The target is a DUF1572 domain-containing protein from Chengkuizengella.

Target sequence: MGKHYLETVIQNFEGLKSLGERAIIQVDESHINFSENENSNSVSIIVKHLHGNMKSRWEHFLEVDGESSGRNRDSEFEGSIHTKEELFSIWNEGWDFVFNAIHNLEENDLNKIITIRSQPLTVIQAIQRQVSHYSYHVGQIVYLSKLLSSSWDSLSIPKGKSKEFNKRMMNKNT

Starting nanobody, numbered sequentially along the chain: EVQLVESGGGLVQAGGSLRLSCVASGISIRHFSLAWYRQPPGNERDWVATISTAVTFYADSVKGRFTVSRDNAKNTLYLQMNSLEPEDTATYYCWDQRRKIWGQGTLVTVSS

Co-folded model of the target and the binder:
């Protein structure tokens, strides 16, 4: 059960990373810093936010509270990202913290207690907190990327094509 | 020990093609992004291409001519270079951003 749980979480994170990438690549480079107003975040700001969270939660996952590791929350909303290459560099560095940590977990680690913001959590609870958090931000990225794209390739089954998709999957399984 | 080893460089005429390889050892490339860079003679290293989990993207100077891919079973990153021009002459490196590791490089010379 625990080994299968870890494999499933890895697949979830791979799926989230893939979804975000397929959305971001469709945004024109001139729009990666666009925000509608001071209350909304650009794609770049969301990526910086994810990176900061990923580093603080995963770099020393079993050892320290991420908030005590020196995370600078203010820097997540400042600084310059001017190219997609720079944006993907920050994106990939964040995800590297995640995958490095999750690949090093064993099923015996799942019931261990760690601390986030002085609150005790099992490793499972901490993982699930991050699955929810990254799903939220990837959803924001997808929504914003679609809004900002000059043309859009669907990231999922095209509208009205569910039967065609299901038929292809049945044929692959036979 | 993590190592990246490039190969496939050589002399080619303008308009020709080459495929470069970067074999990784000590790591699996499946879940990590890798990049190609190049260093023209007497110049700094320039970014060429990145392969990420779901996407690839390229410097404007090579877009449409170069294709990056990977073979996870062989733990190998590839750079297919088509329609080569003399300006593509450089030493080509693969790069692991996570570990800050360069390969040794492979020289590509494009003659006019």
């Amino acid at each position: 059960m625990g080994k299968h749980y870890l494999e499933t979480v890895i697949q979830n994170f791979e799926g989230l990373k893939s979804l975000g990438e397929r959305a971001i690549i469709q945004v024109d480079e001139s729009h990666i810093n666009f925000s509608e107003n001071e209350n909304s975040n650009s794609v770049s700001i969301i990526v910086k936010h994810l990176h900061g969270n990923m580093k603080s939660r995963w770099e020393h996952f079993l050892e320290v509270d991420g908030e005590s590791s020196g995370r600078n929350r203010d820097s997540e909303f400042e600084g310059s990202i001017h190219t997609k290459e720079e944006l993907f560099s920050i994106w990939n560095e964040g995800w590297d913290f995640v995958f490095n940590a999750i690949h090093n977990l064993e099923e015996n680690d799942l019931n261990k207690i760690i601390t986030i913001r002085s609150q005790p959590l099992t490793v499972i609870q901490a993982i699930q907190r991050q699955v929810s958090h990254y799903s939220y931000h990837v959803g924001q990225i997808v929504y914003l990327s679609k809004l900002l794209s000059s043309s859009w390739d669907s990231l999922s089954i095209p509208k009205g094509k569910s039967k065609e998709f299901n038929k292809r999957m049945m044929n692959k399984n036979t | 020990e993590v190592q990246l080893v490039e190969s496939g460089g050589g002399l080619v005429q303008a308009g020709g093609s080459l495929r470069l390889s970067c074999v990784a050892s000590g790591i699996s490339i499946r879940h990590f992004s890798l990049a190609w860079y190049r260093q023209p003679p007497g110049n700094e290293r320039d970014w060429v291409a990145t392969i990420s989990t779901a996407v690839t993207f390229y410097a404007d100077s090579v877009k449409g001519r170069f294709t990056v891919s990977r073979d996870n079973a062989k733990n190998t990153l590839y750079l297919q270079m088509n329609s080569l021009e003399p300006e593509d002459t450089a030493t080509y490196y693969c790069w692991d951003q996570r570990r800050k590791i360069w390969g040794q490089g492979t020289l590509v010379t494009v003659s006019s």

All structures and binding outcomes here are computational predictions, and none has been measured.

The first design puts valine in place of the binder's His31 (CDR1) and tyrosine in place of Ser52 (CDR2). His31 hydrogen-bonds to the target's Glu14 and His103, and Ser52 to its Glu21 and Asn92. The pair is predicted to improve binding, so this design becomes the parent on which further mutations are made. Val31 rests against target Glu14 and Phe99, with a backbone hydrogen bond to Lys17, while Tyr52 lies on target Phe88 and Asn92. Added nonpolar contact may outweigh the lost hydrogen bonds, though neither mutation can be credited alone.

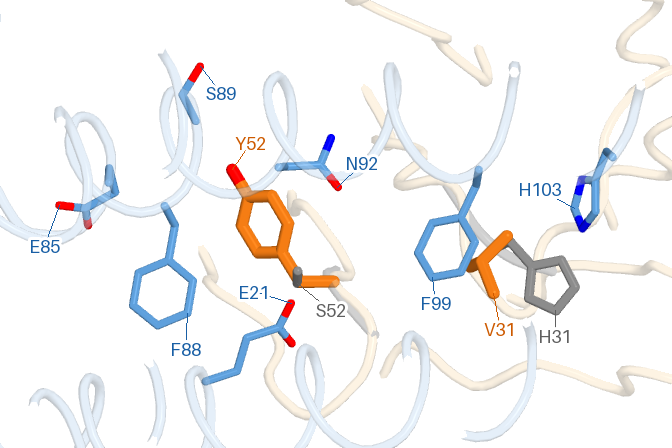
Val31 and Tyr52 near target Phe88, Asn92 and Phe99, with old side chains gray, new ones orange and target residues blue. In every panel, a dashed line is a polar contact in that particular model; the description keeps to bonds found in a majority of the models.

Next come glycine in place of Arg30 (CDR1) and alanine in place of Phe57 (CDR2). Arg30 forms a salt bridge with target Glu14, and Phe57 covers target Ile25, Lys84, Glu85 and Phe88. The design ranks far worse than the parent. No reliable pose emerges, plausibly because a charge pair and a hydrophobic contact are removed together.

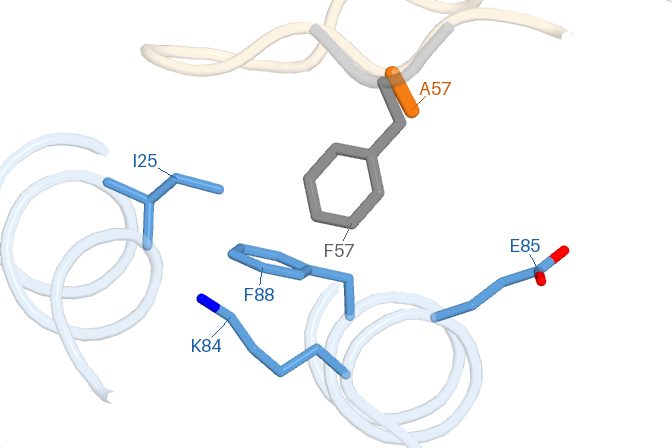
Alanine in place of Phe57, beside target Ile25, Lys84, Glu85 and Phe88.

Tryptophan in place of that same Phe57 is now paired with tyrosine in place of Ala54, a CDR2 residue that touches target Ser18 and Arg22 and bonds to Glu21 through its backbone. By the score, the result is far inferior. The binder cannot be placed with confidence, and either larger side chain may be too bulky.

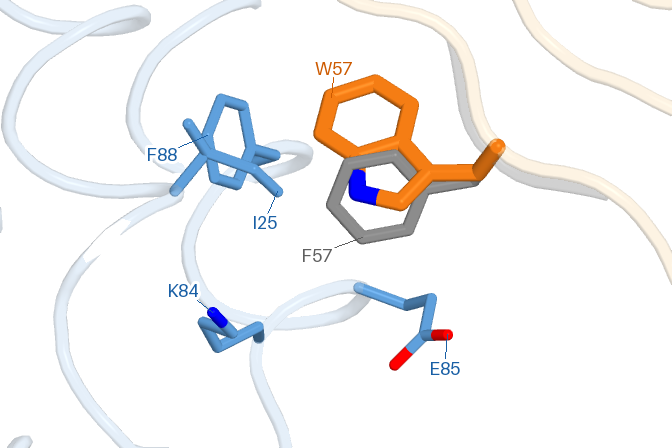
Tryptophan in place of Phe57, overlaid on the parent's pose near target Ile25 and Phe88.

Another design restores histidine in place of Val31 and serine in place of Tyr52, and adds tyrosine in place of Phe32 (CDR1). On the target, Val31 touches Glu14 and Phe99, Tyr52 touches Phe88 and Asn92, and Phe32 meets Asp96, Phe99, Asn100 and His103. These mutations are predicted to diminish binding. The restored residues regain their hydrogen bonds and Tyr32 bonds to target Asn100, yet this apparently does not repay the packing lost at position 52 and elsewhere.

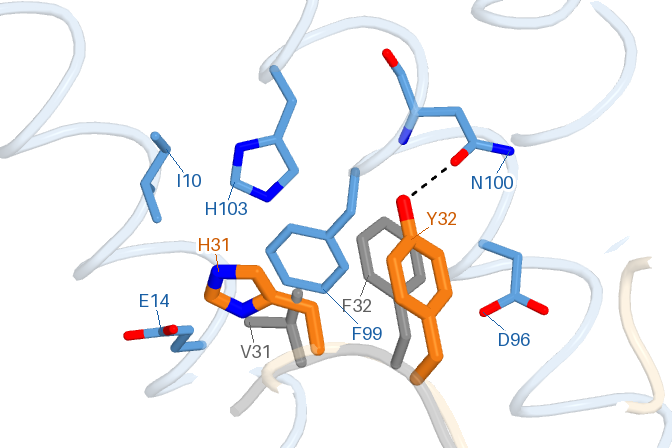
Histidine in place of Val31 and tyrosine in place of Phe32, near target Glu14, Asn100 and His103.

The parent then receives alanine in place of Ser33, phenylalanine in place of Leu34 (both CDR1) and alanine in place of Thr56 (CDR2). Ser33 only grazes target Asn92, and the others make no lasting contact. This design ranks better, and all three mutations are kept. The new side chains add no contacts. Elsewhere, the binder's Arg98 (CDR3) trades contact with target Phe97 for a hydrogen bond to Asn100, which the binder's Phe32 stops touching. These small shifts do not clearly explain the gain.

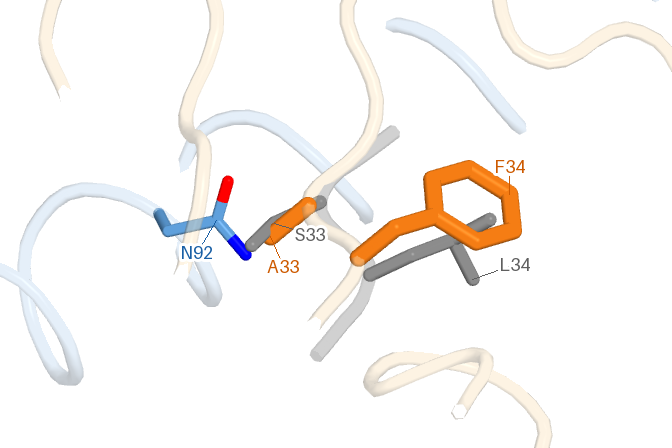
Alanine in place of Ser33 and phenylalanine in place of Leu34, with target Asn92.

Now consider glutamate in place of Tyr52, leucine in place of Ala54 and histidine in place of Arg98. On the target, Tyr52 contacts Phe88 and Asn92, Ala54 sits against Ser18 and Arg22, and Arg98 reaches Asp96 and Asn100. The combination is predicted to impair binding severely, and its pose is uncertain. Possible causes include repulsion between the new glutamate and target Glu21, crowding by leucine and loss of arginine's reach.

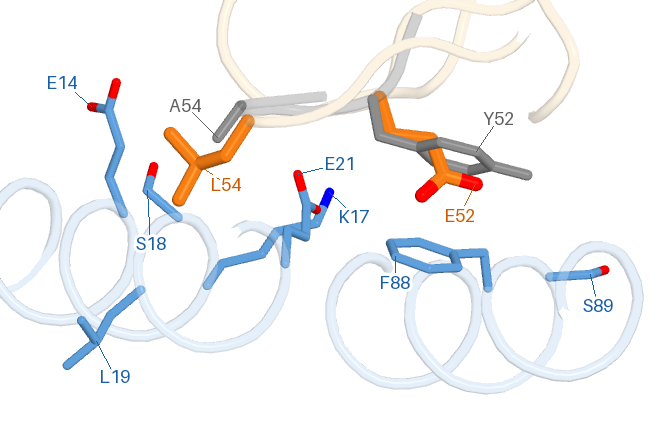
Glutamate in place of Tyr52 and leucine in place of Ala54, overlaid on the parent's pose near target Ser18, Glu21 and Phe88.

Glycine in place of Phe32 changes a residue that now lies against target Asp96, Phe99 and His103. The design ranks far worse. Gly32 merely brushes target Asn92, suggesting that the ring's packing matters, although glycine may also loosen the loop.

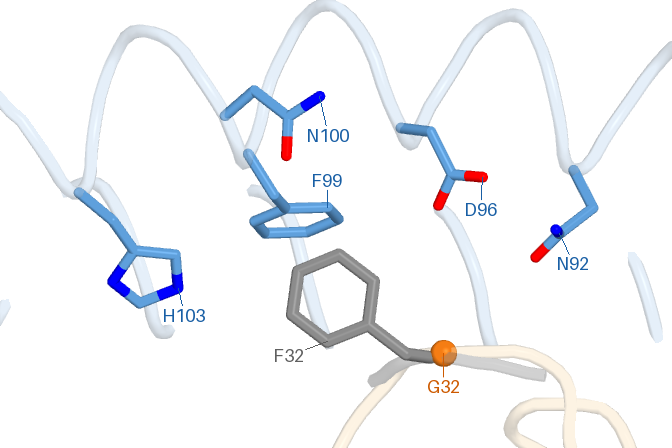
Glycine in place of Phe32, near target Asp96, Phe99 and His103.

One position along, asparagine goes in place of Ala33, which scarcely reaches target Asn92. Binding is predicted to diminish sharply. Asn33 contacts target Asn92 and hydrogen-bonds to Lys17 and Asp96, but the pose shifts and the binder's Phe32 loses target His103. The new bonds seem to come at the expense of the overall fit.

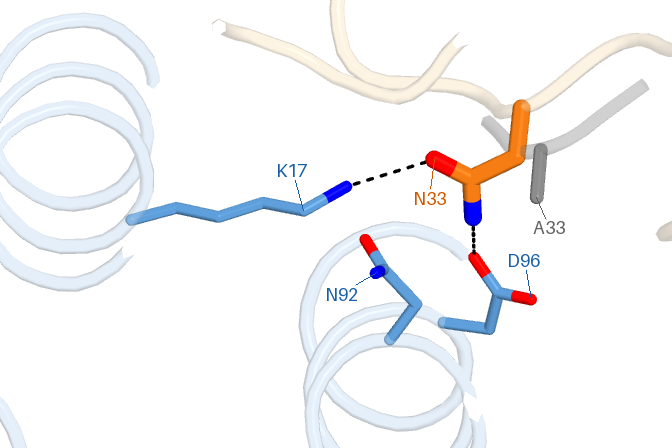
Asparagine in place of Ala33, with target Lys17, Asn92 and Asp96.

The following design has methionine in place of Phe32 and isoleucine in place of Thr53 (CDR2). Phe32 leans on target Asp96, Phe99 and His103, while Thr53 hydrogen-bonds to target Lys17 and, through its backbone, to Glu21. It is far inferior to the parent by the score. Without a dependable pose, we can only suspect the missing ring, the missing hydroxyl or both.

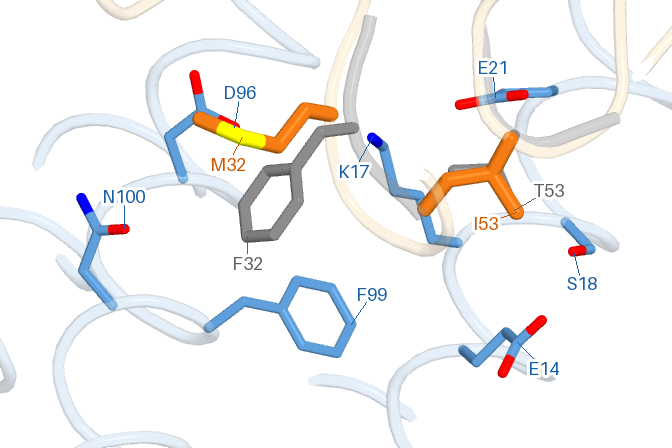
Methionine in place of Phe32 and isoleucine in place of Thr53, overlaid on the parent's pose near target Lys17, Glu21 and Phe99.

Leucine is tried in place of Phe57, whose ring in this parent touches target Ile25 and Phe88. The mutation is predicted to boost binding and is carried forward. Leu57 keeps target Phe88 and contacts Glu85 instead of Ile25. A medium-sized hydrophobic side chain may fit best here, which agrees with the alanine and tryptophan designs, although each carried a second mutation.

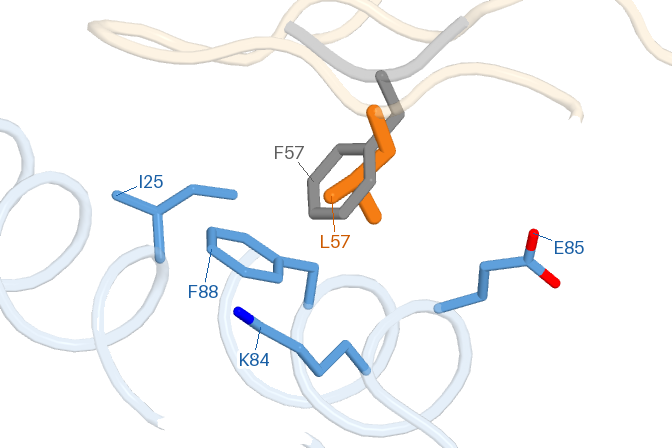
Leucine in place of Phe57, beside target Ile25, Glu85 and Phe88.

On this new parent, glutamine goes in place of Thr53, the hydrogen-bond partner of target Lys17 and Glu21. The result ranks far worse. Gln53 keeps the backbone bond to Glu21 and bonds to the backbone of target Glu14, but the bond to Lys17 disappears, and the binder's Arg30 no longer rests on Glu14. Threonine's short reach and hydroxyl probably suit this spot better.

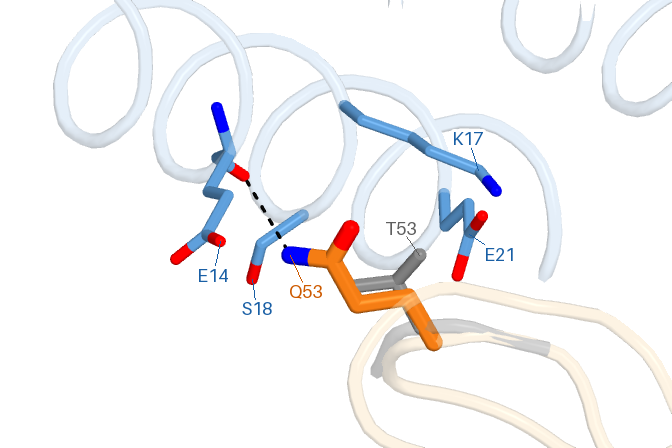
Glutamine in place of Thr53, among target Glu14, Lys17, Ser18 and Glu21.

Next is leucine in place of Tyr52, which lies on target Phe88 and Asn92. This is inferior by the score. Leu52 retains both neighbors and adds target Glu21, so lost contacts are not the explanation. A flat aromatic ring may simply match this surface better.

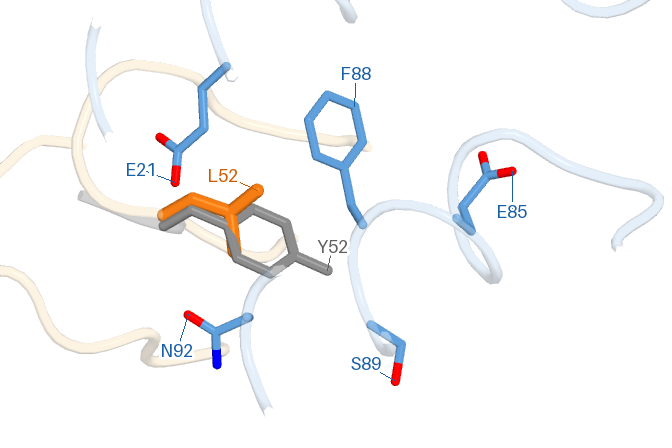
Leucine in place of Tyr52, near target Glu21, Phe88 and Asn92.

Another combination puts proline in place of Phe32, serine in place of Tyr52 and phenylalanine in place of Leu57. On the target, Phe32 touches Phe99 and His103, Tyr52 touches Phe88 and Asn92, and Leu57 touches Glu85 and Phe88. Together the mutations are predicted to impair binding. Pro32 hardly reaches target Asp96, Ser52 hydrogen-bonds to target Glu21 and Asn92, and Phe57 regains target Ile25. Losing the rings at 32 and 52 probably contributes, but the effects cannot be separated.

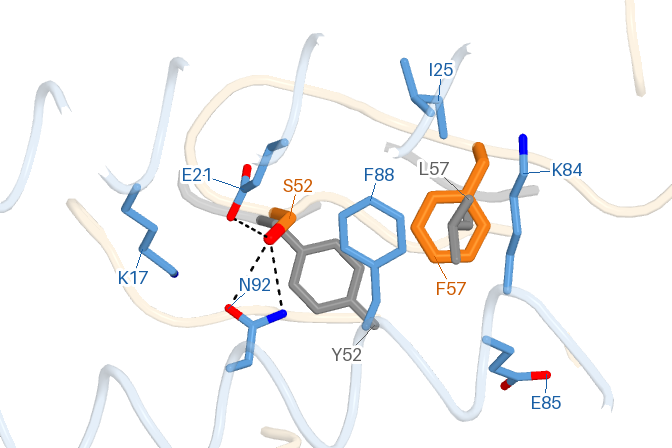
Serine in place of Tyr52 and phenylalanine in place of Leu57, near target Glu21, Ile25, Phe88 and Asn92.

Asparagine in place of Tyr52 again alters the residue facing target Phe88 and Asn92. It ranks far worse than the parent. Asn52 hydrogen-bonds to Asn92 but leaves Phe88, and the binder's Leu57 loses target Glu85. As with serine, a polar bond appears to be a poor substitute for the ring's packing.

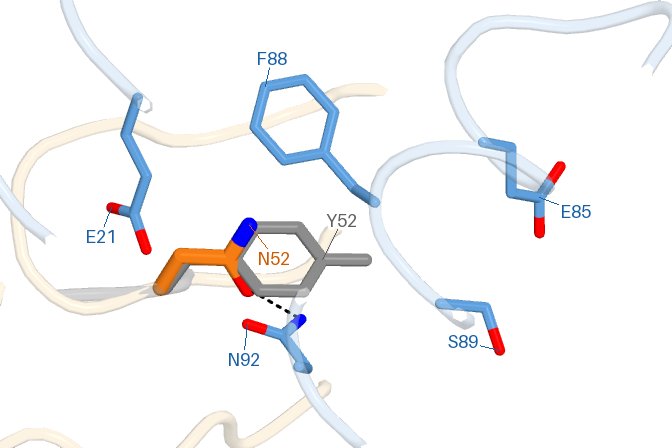
Asparagine in place of Tyr52, with target Glu85, Phe88 and Asn92.

In CDR3, threonine goes in place of Arg98, which lies against target Asp96 and hydrogen-bonds to Asn100. The mutation is predicted to diminish binding greatly, and no trustworthy pose results. Threonine is probably too short to reach these partners, and it offers no positive charge beside the aspartate.

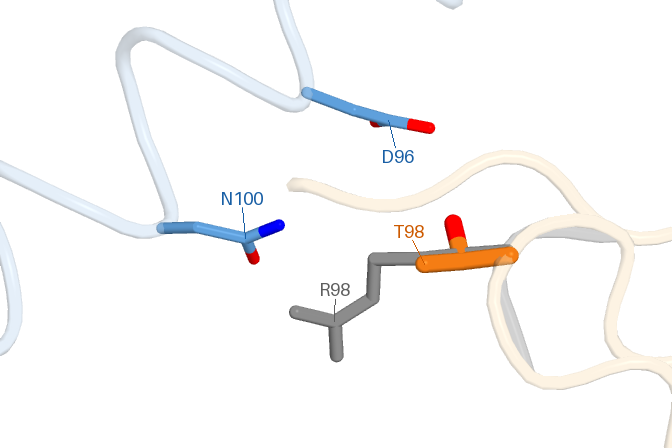
Threonine in place of Arg98, overlaid on the parent's pose near target Asp96 and Asn100.

Back in CDR1, leucine goes in place of Phe32, the neighbor of target Phe99 and His103. The design ranks worse. Leu32 loses both contacts and only skims target Asp96, which suggests that hydrophobicity is not enough without the ring's shape and reach.

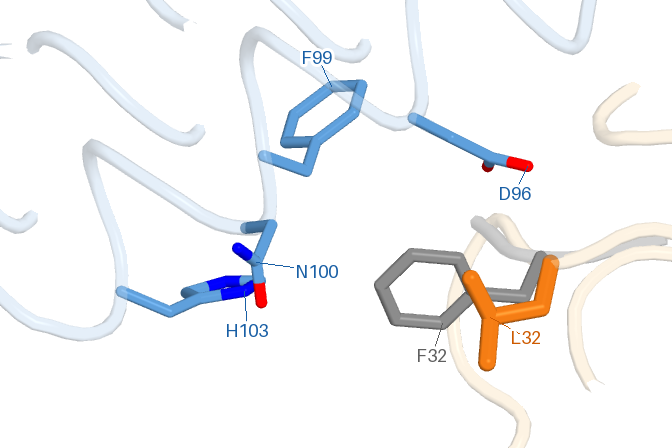
Leucine in place of Phe32, near target Asp96, Phe99 and His103.

The best design overall carries the mutations to Val31, Ala33, Phe34, Tyr52, Ala56 and Leu57. It ranks far better than the starting nanobody, and its interface is predicted with confidence.

Final sequence: EVQLVESGGGLVQAGGSLRLSCVASGISIRVFAFAWYRQPPGNERDWVATIYTAVALYADSVKGRFTVSRDNAKNTLYLQMNSLEPEDTATYYCWDQRRKIWGQGTLVTVSS

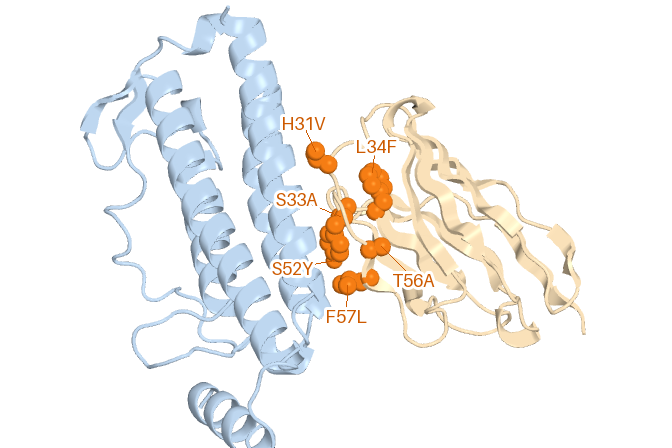
The final complex, with the target pale blue, the binder pale orange and side chains that differ from the start as orange spheres.

Against this helical surface, the predictions favor nonpolar packing around the target's Phe88 and Phe99. At Phe88, the binder does best with tyrosine at 52 and a medium-sized leucine at 57, alongside Val55. At Phe99 and nearby His103, it does best with phenylalanine at 32. The binder's Val31 also touches Phe99, though its benefit is never isolated, nor is that of Ala33, Phe34 or Ala56.

The predictions also favor keeping particular polar partners: a short hydroxyl side chain at binder position 53 for target Lys17, a long, positive arginine at 98 for target Asp96 and Asn100, and, less certainly, arginine at 30 for target Glu14. Position 33 is best kept small, and probably 54 too. Above all, the predictions argue against giving up the rings at 32 and 52, or adding hydrogen bonds that displace existing contacts.